# Fitting a nanobody to a plasmid addiction toxin

A phenylalanine on a strand near the start of the chain marks this site on a bacterial plasmid addiction system poison protein. Beside it lie helices that mix oily and charged side chains, and a loop bearing a lysine and an asparagine.

The target sequence: MKYQCIFTKNAEKEFSKIDSYQQKKIDTWIIHNLKNCIVPRQYGKSLSGQLQRYWSYRVGNYRIICEIDDENKRIYIMTIGHRSDIYDKMIREEDILYETEKIEDEY

The starting nanobody: QVQLAESGGGLVQPGGSLRLSCSASGGTFRFFTMGWYRQAPGKQRELVASIASGSSPDTNYADSVKGRFTISRDNVEKRVYLEMNNLKPEDTAVYYCNANEDGVDYWGQGTQVTVSS

Modelled complex:
């Protein structure tokens, strides 16, 4: 059963702040490895501590932070950012979970 | 499912301008190739402009609209736009928003553009 890859509104906003060259590399990686994938955890790793529910993929110096919903076969891309600041930003931005519920209603 | 809604059509004089907007819901907008098509009475639907998926997407235009029309997209707001300048009577048609993902087409209901004095 294939997984659907879904960007949250926060992920789209954060992604738009990244320069166009890096955006293209990240888009290409997502399309080839996550879109319609069967094994979403073939790449990446779980985060630890208070972020342990998230799955992280690496593309160069950037991280794609996801929540994987196995029941509905969906990979929610919650945010994308540079490795140097993405985890501190996630701790400040508790609303990421709220965006997942809104996305399901819209899609 | 994927739903598309056009707006911005209307009546305009030759030489005038209009901006069409299409909002998308369902699916993952970033992965769609978006397009505008138009159909005049008694004619086949024709591609006006298309914009590829992703962040720095390639655009294509029908020869009849090059230099006058500009397609753009906003992945955050899930919208595609068509800026139409220097409109001519032959641009009169119903304009349709189109989304394509993996060979599957989705269509809006269309918006009427009429260029007449």
């Amino acid at each position: 059963m294939k997984y659907q890859c879904i960007f949250t509104k926060n992920a789209e906003k954060e992604f738009s702040k990244i320069d166009s060259y890096q955006q293209k590399k990240i888009d290409t990686w997502i399309i080839h490895n996550l879109k319609n994938c069967i094994v979403p955890r073939q790449y990446g790793k779980s985060l630890s501590g208070q972020l342990q529910r998230y799955w992280s993929y690496r593309v160069g110096n950037y991280r794609i932070i996801c929540e994987i919903d196995d029941e509905n076969k969906r990979i929610y891309i919650m945010t994308i950012g540079h490795r140097s600041d993405i985890y501190d930003k996630m701790i400040r931005e508790e609303d990421i979970l709220y965006e997942t519920e809104k996305i399901e209603d819209e899609y | 499912q994927v739903q598309l809604a056009e707006s911005g059509g209307g009546l305009v004089q030759p030489g005038g301008s209009l901006r069409l907007s299409c909002s998308a819901s369902g699916g993952t907008f970033r992965f769609f190739t978006m397009g505008w098509y138009r159909q005049a009475p008694g004619k086949q639907r024709e591609l006006v402009a298309s914009i590829a998926s992703g962040s720095s997407p390639d655009t294509n235009y029908a020869d009849s609209v090059k230099g006058r029309f500009t397609i753009s997209r906003d992945n955050v707001e899930k919208r595609v736009y068509l800026e139409m300048n220097n409109l001519k009577p032959e641009d009169t048609a119903v304009y349709y928003c189109n989304a394509n993902e993996d060979g599957v087409d989705y269509w809006g209901q269309g918006t009427q553009v009429t260029v007449s004095s």

All structures and binding effects here are computed rather than measured, so they may be mistaken. Numbering runs sequentially along each chain, without an antibody scheme. Each variant is compared with the parent sequence, the best design up to that point.

## CDR1 and the target's strand

Problem: What happens when the binder's glycine 26 goes to leucine and phenylalanine 29 to leucine?

Solution: Predicted binding hardly changes, and the parent stays. Gly26 only grazes the target's Tyr107, and neither leucine finds a lasting partner. The binder's Thr28 shifts its hydrogen bond from the target's Cys5 backbone to that of Phe7, and its Asp102 gains one to the target's Asn36, with no net benefit.

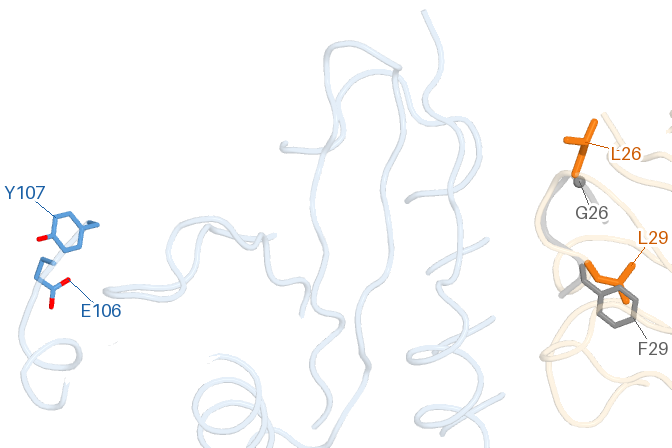
Glycine 26 to leucine and phenylalanine 29 to leucine near the target's Glu106 and Tyr107, with old side chains gray, new ones orange and target residues blue. The close-ups each come from a single predicted structure, whose polar contacts are dashed; a bond that most other predictions lack is treated as absent in the text.

Problem: How does the binder respond to changing phenylalanine 31 to isoleucine?

Solution: The mutation is predicted to weaken binding sharply, leaving no reliable placement on the target. Phe31 nestles among the target's Cys5, Phe7, Ile30, Ile31 and Lys35. Isoleucine is also hydrophobic, but probably too short and branched to cover this patch as a flat ring does.

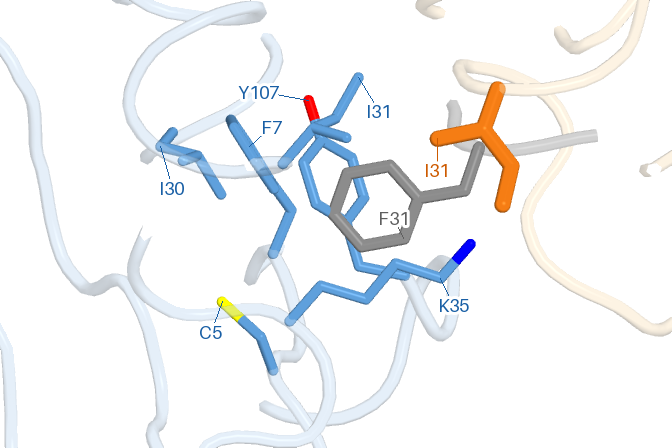
Phenylalanine 31 to isoleucine among the target's Cys5, Phe7, Ile30, Ile31 and Lys35.

## CDR2 and CDR3, beside the helices and Lys35

Problem: What follows from mutating proline 57 to glycine in CDR2?

Solution: The modelled interface improves, and this variant becomes the parent. Neither residue keeps in contact with the target, so contacts cannot explain the gain. Glycine may let the loop settle more comfortably.

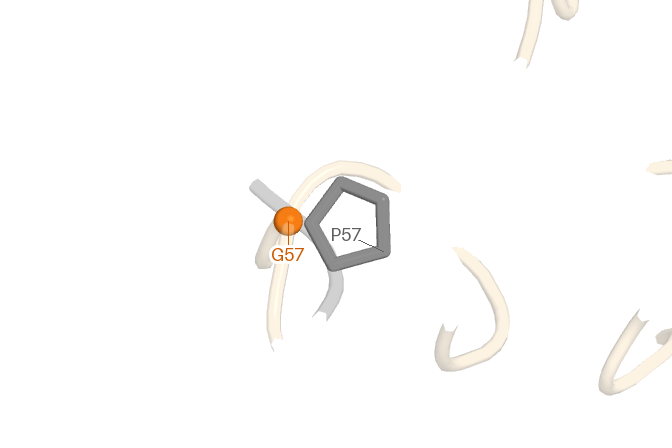
Proline 57 to glycine, with no target residue near enough to show.

Problem: What is the effect of aspartate 102 to leucine in CDR3?

Solution: Predicted binding falls steeply, and the docking becomes uncertain. Asp102 forms a salt bridge with the target's Lys35. Leucine has a similar shape but no charge, which suggests that the carboxylate is what counts.

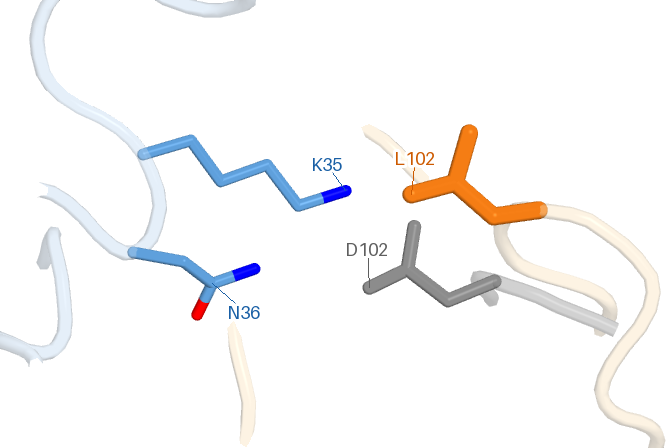
Aspartate 102 to leucine beside the target's Lys35 and Asn36.

Problem: What about serine 53 to proline in CDR2, with asparagine 100 to glutamine in CDR3?

Solution: The pair is predicted to strengthen binding, and both mutations carry forward. Ser53 brushes the target's Ile31, whereas Pro53 and both residues at position 100 make no lasting contact. Proline might brace the loop, but neither mutation can be credited alone.

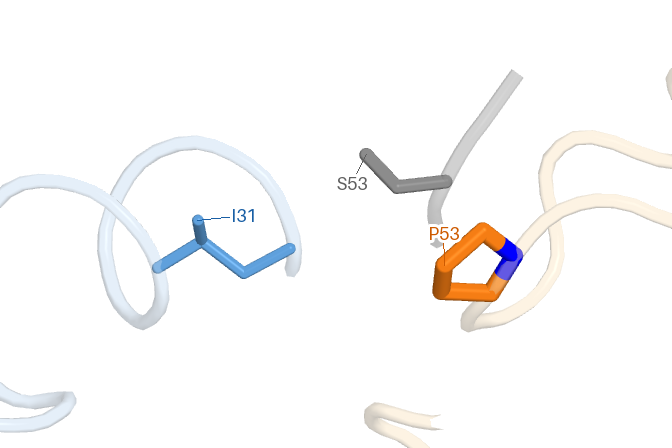
Serine 53 to proline near the target's Ile31.

Problem: How does a variant fare with alanine 52 to threonine, serine 55 to asparagine and glutamate 101 to aspartate?

Solution: The modelled interface deteriorates, so the parent stands. The binder's Ser55 hydrogen-bonds to the target's Gln23 and Asp27, while asparagine holds only Gln23. Asp101 keeps the salt bridge to the target's Lys35 but loses glutamate's packing against it, and position 52 stays out of contact. The blame cannot be assigned to one mutation.

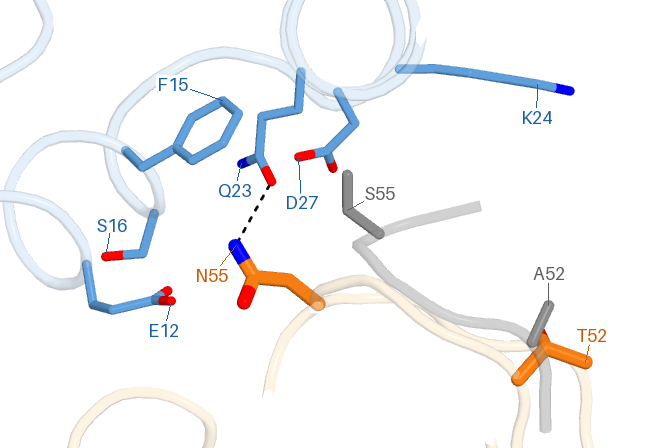
Serine 55 to asparagine and alanine 52 to threonine, with the target's Gln23, Lys24 and Asp27.

Problem: What comes of glycine 26 to tyrosine, serine 55 to arginine and glutamate 101 to glutamine?

Solution: Binding is predicted to weaken greatly, and the model cannot place the nanobody with confidence. Gly26 only skims the target's Glu106. More plausibly, arginine crowds the spot where serine meets the target's Gln23 and Asp27, or neutral glutamine forfeits the salt bridge to its Lys35.

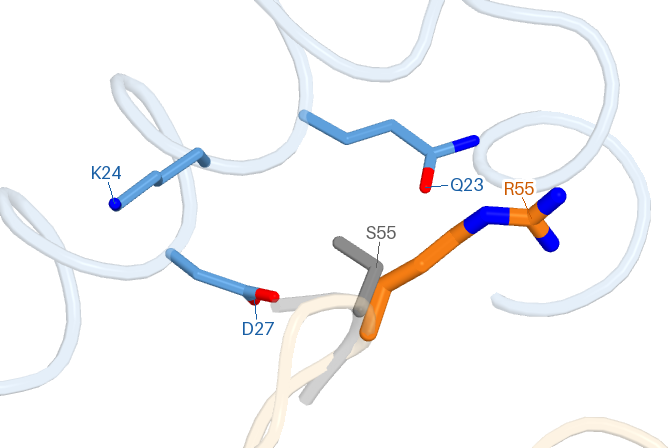
Serine 55 to arginine by the target's Gln23, Lys24 and Asp27.

Problem: What results from serine 56 to glycine, glutamate 101 to aspartate and valine 104 to glutamate?

Solution: Predicted binding strengthens, giving a new parent. Asp101 retains the salt bridge to the target's Lys35, while binder positions 56 and 104 have no steady partner before or after. The binder's Arg30 gains packing against the target's Glu12, and Ser55 gives up hydrogen bonds to Gln23 and Asp27. Asp101 has now appeared in both a loss and a gain, so its own contribution is unclear.

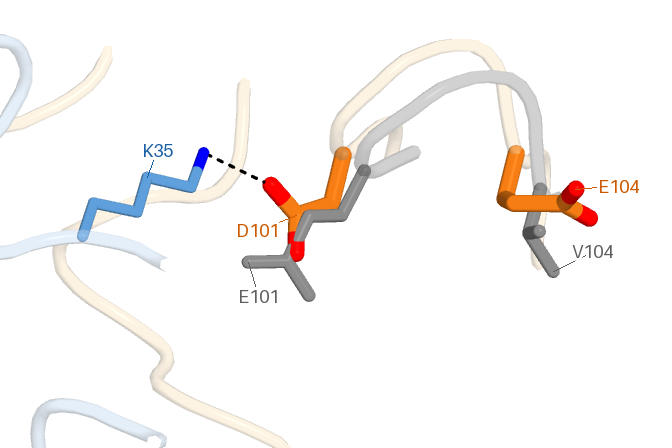
Glutamate 101 to aspartate and valine 104 to glutamate, with the target's Lys35.

## Around the rim of the site

Problem: Where do threonine 33 to lysine and serine 55 to asparagine take the binder?

Solution: The modelled interface is about as good as before, and neither mutation is kept. Position 33 stays clear of the target. Ser55 now only brushes the target's Gln23 and Asp27, and asparagine does likewise while also skimming Ser20, so there is apparently little to lose.

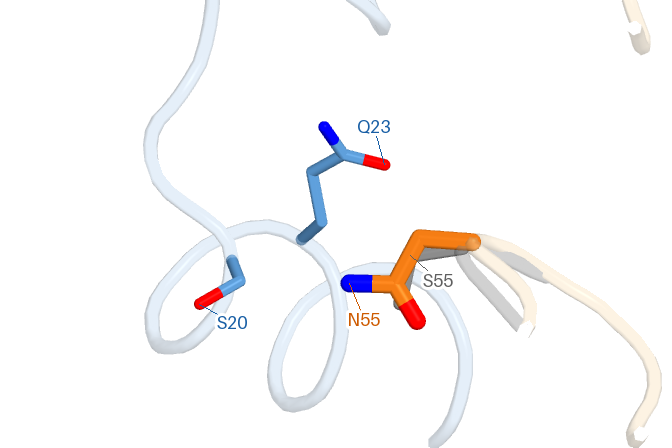
Serine 55 to asparagine near the target's Ser20 and Gln23.

Problem: What happens with threonine 28 to valine, glycine 54 to leucine and aspartate 101 to glutamate?

Solution: The modelled interface deteriorates badly. The binder's Thr28 hydrogen-bonds to the target's Cys5 backbone and rests against Phe7, whereas valine, lacking the hydroxyl, sits loosely. Leu54 adds packing with the target's Asp27 and Ile31, Glu101 still pairs with Lys35, and the binder's Arg30 loses a hydrogen bond to Gln23. The missing hydroxyl is a plausible cause, though it is not tested alone.

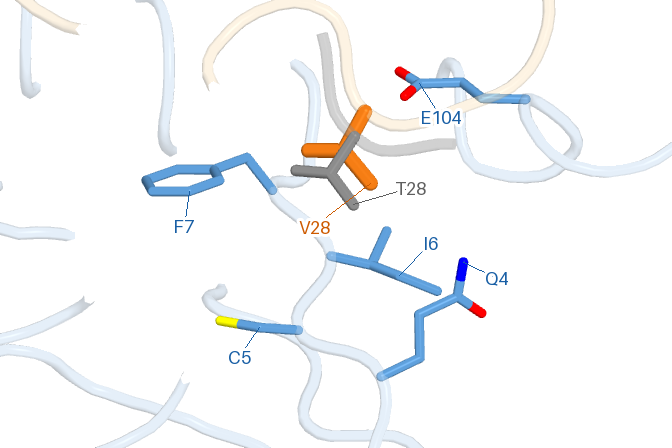
Threonine 28 to valine against the target's Gln4, Cys5, Ile6 and Phe7.

Problem: What does aspartate 105 to glutamate do in CDR3?

Solution: Predicted binding is essentially unchanged, so the parent remains. Neither side chain engages the target, and the charge is conserved.

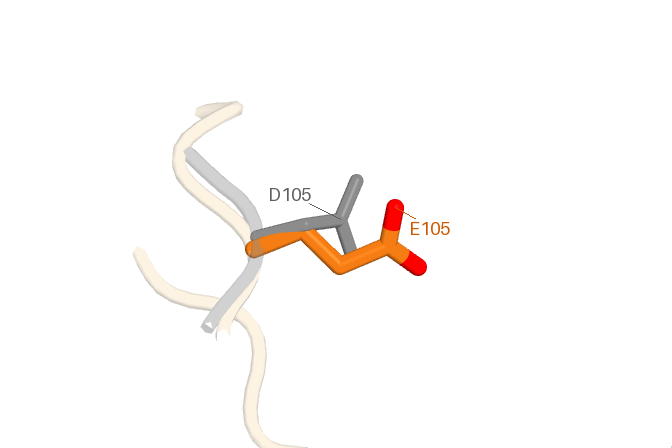
Aspartate 105 to glutamate, with no target residue close enough to draw.

Problem: How does CDR2 respond to serine 55 to tyrosine and aspartate 58 to leucine?

Solution: This variant is predicted to bind far more weakly, with no trustworthy docking. Ser55 lies lightly against the target's Gln23 and Asp27, and Asp58 has no steady partner. Tyrosine may be too bulky here, as arginine may have been, but leucine could also disturb the loop.

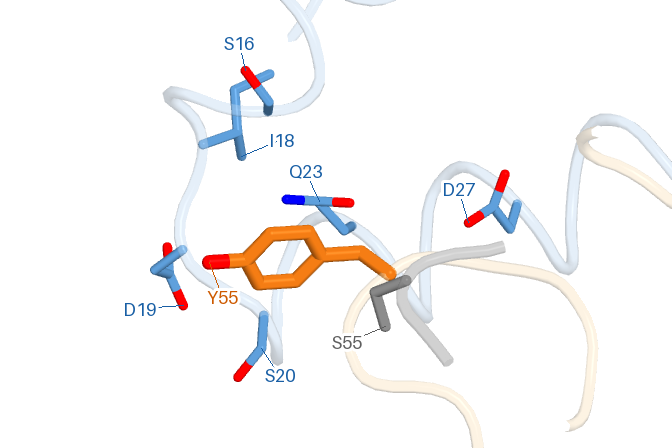
Serine 55 to tyrosine, overlaid on the parent's pose, near the target's Ser20, Gln23 and Asp27.

Problem: What is the result of aspartate 102 to methionine?

Solution: A large loss of binding is predicted. Aspartate offers a salt bridge to the target's Lys35 and a hydrogen bond to Asn36, while methionine merely grazes Lys35. As with leucine, a greasy side chain seems a poor match for these polar partners.

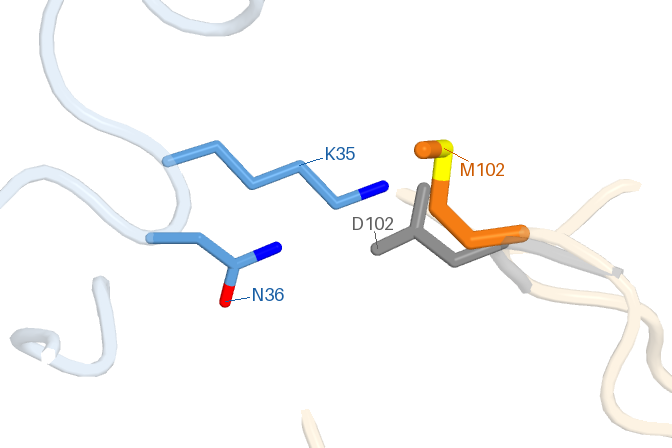
Aspartate 102 to methionine beside the target's Lys35 and Asn36.

## The CDR backbones and the target's helices

Problem: What follows from returning proline 53 to serine and glycine 56 to serine?

Solution: The modelled interface becomes much worse. Ser53, like proline, has no steady contact, Ser56 just reaches the target's Lys24, and the binder's Ser55 regains hydrogen bonds to Gln23 and Asp27. These contacts do not explain the loss, which may arise from loop shape.

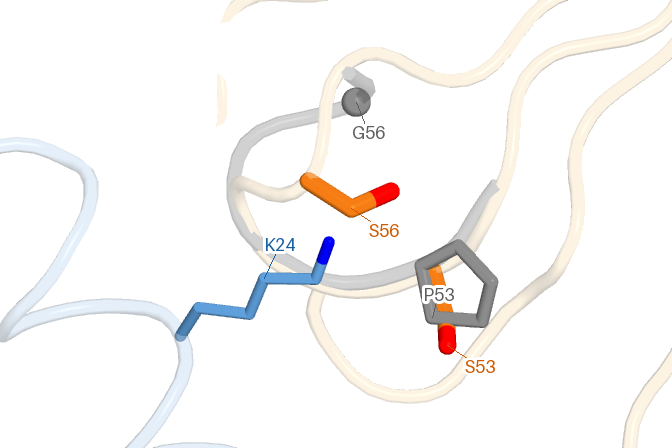
Glycine 56 to serine and proline 53 to serine near the target's Lys24, with the parent overlaid on the new pose.

Problem: How does glycine 27 to isoleucine play out in CDR1?

Solution: Predicted binding stays roughly level, and the mutation is left behind. A faint contact with the target's Gln4 gives way to one with Tyr107. The binder's Asp102 also loses its links to Lys35 and Asn36, a caution that its value may go beyond the contacts seen in one model.

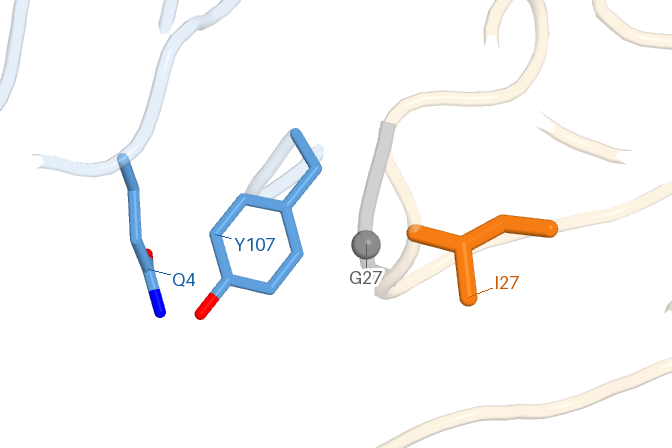
Glycine 27 to isoleucine near the target's Gln4 and Tyr107.

Problem: What about arginine 30 to phenylalanine, phenylalanine 31 to tryptophan and glycine 54 to aspartate?

Solution: Together they are predicted to weaken binding severely, and no convincing pose emerges. The binder's Arg30 lies across the target's Phe7 and Phe15 and forms salt bridges with Glu12 and Asp27, which phenylalanine cannot do. Tryptophan may overfill Phe31's niche, and Asp54 may repel the target's nearby Asp27.

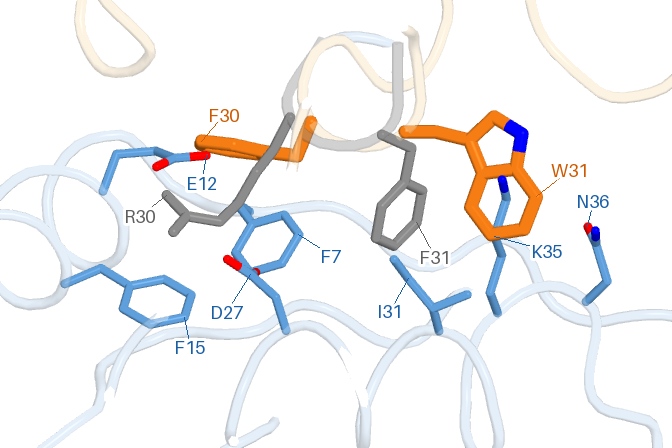
Phenylalanine 31 to tryptophan and arginine 30 to phenylalanine, overlaid on the parent's pose, with the target's Phe7, Glu12, Phe15, Asp27 and Ile31.

Problem: What comes of proline 53 to glycine, glutamine 100 to asparagine and glutamate 104 to valine?

Solution: The modelled interface suffers a major decline. None of these binder positions holds the target before or after. Yet Phe31 slips from the target's Cys5 and Lys35 toward Asp27, and Asp102 lets go of Asn36, suggesting that these residues help position the ones that do make contact.

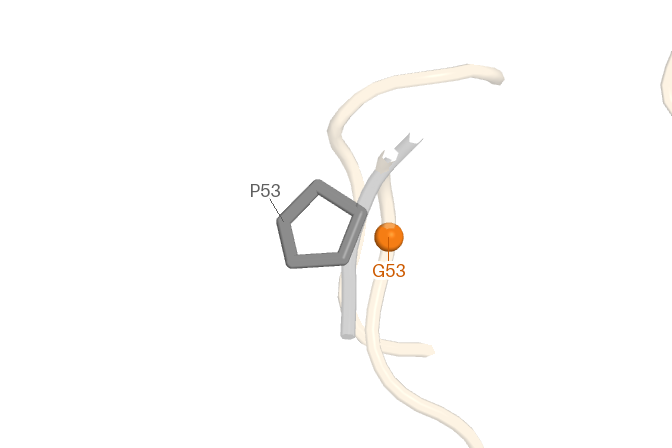
Proline 53 to glycine, with no target residue within drawing range.

Problem: What is the effect of arginine 30 to histidine?

Solution: It is predicted to weaken binding. Histidine still lies against the target's Phe7, Glu12 and Phe15, but the salt bridges to Glu12 and Asp27 become ordinary hydrogen bonds, and the link to Gln23 disappears. A new salt bridge from the binder's Asp58 to the target's Lys24 does not compensate. Arginine's reach and charge probably both matter.

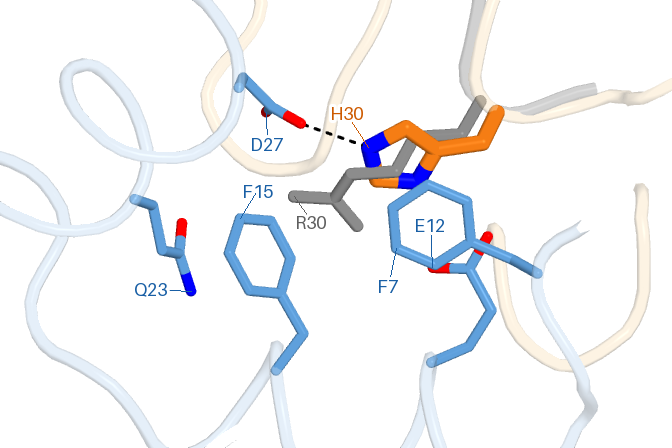
Arginine 30 to histidine among the target's Phe7, Glu12, Phe15, Gln23 and Asp27.

## The whole interface

The best design carries serine 53 to proline, serine 56 to glycine, proline 57 to glycine, asparagine 100 to glutamine, glutamate 101 to aspartate and valine 104 to glutamate. It is predicted to bind much more strongly than the start, with a confidently modelled interface.

Its sequence: QVQLAESGGGLVQPGGSLRLSCSASGGTFRFFTMGWYRQAPGKQRELVASIAPGSGGDTNYADSVKGRFTISRDNVEKRVYLEMNNLKPEDTAVYYCNAQDDGEDYWGQGTQVTVSS

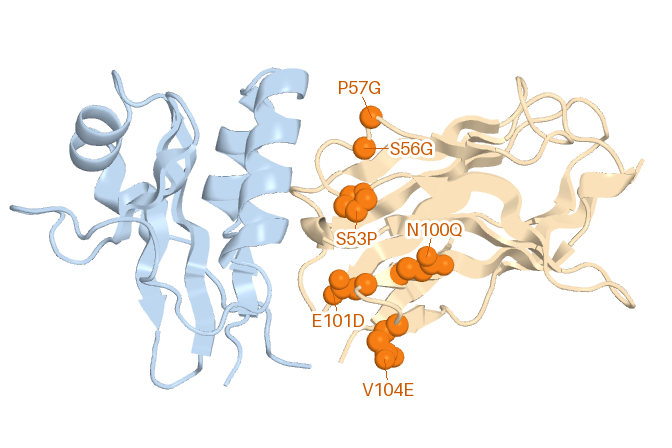
The final complex, with the target pale blue, the binder pale orange and side chains that differ from the start as orange spheres.

The predictions favor a binder with phenylalanine at 31 for the target's hydrophobic patch around Phe7, Ile30 and Ile31, and arginine at 30 to span Phe7 and Phe15 and pair with Glu12 and Asp27. They favor acids at 101 and 102 facing the target's Lys35 and, less certainly, a threonine hydroxyl at 28 for its Cys5 backbone. The binder's framework Val76 lies against the target's Lys9, Glu12 and Lys13, and Glu77 pairs with Lys9, though neither is varied here.

Most of the retained mutations make no steady contact, and the models prefer a CDR2 with Pro53, Gly56 and Gly57, perhaps for its shape. They argue against isoleucine at 31, histidine at 30 and hydrophobic residues at 102. On evidence from combined mutations only, bulky side chains at 55 also look best avoided.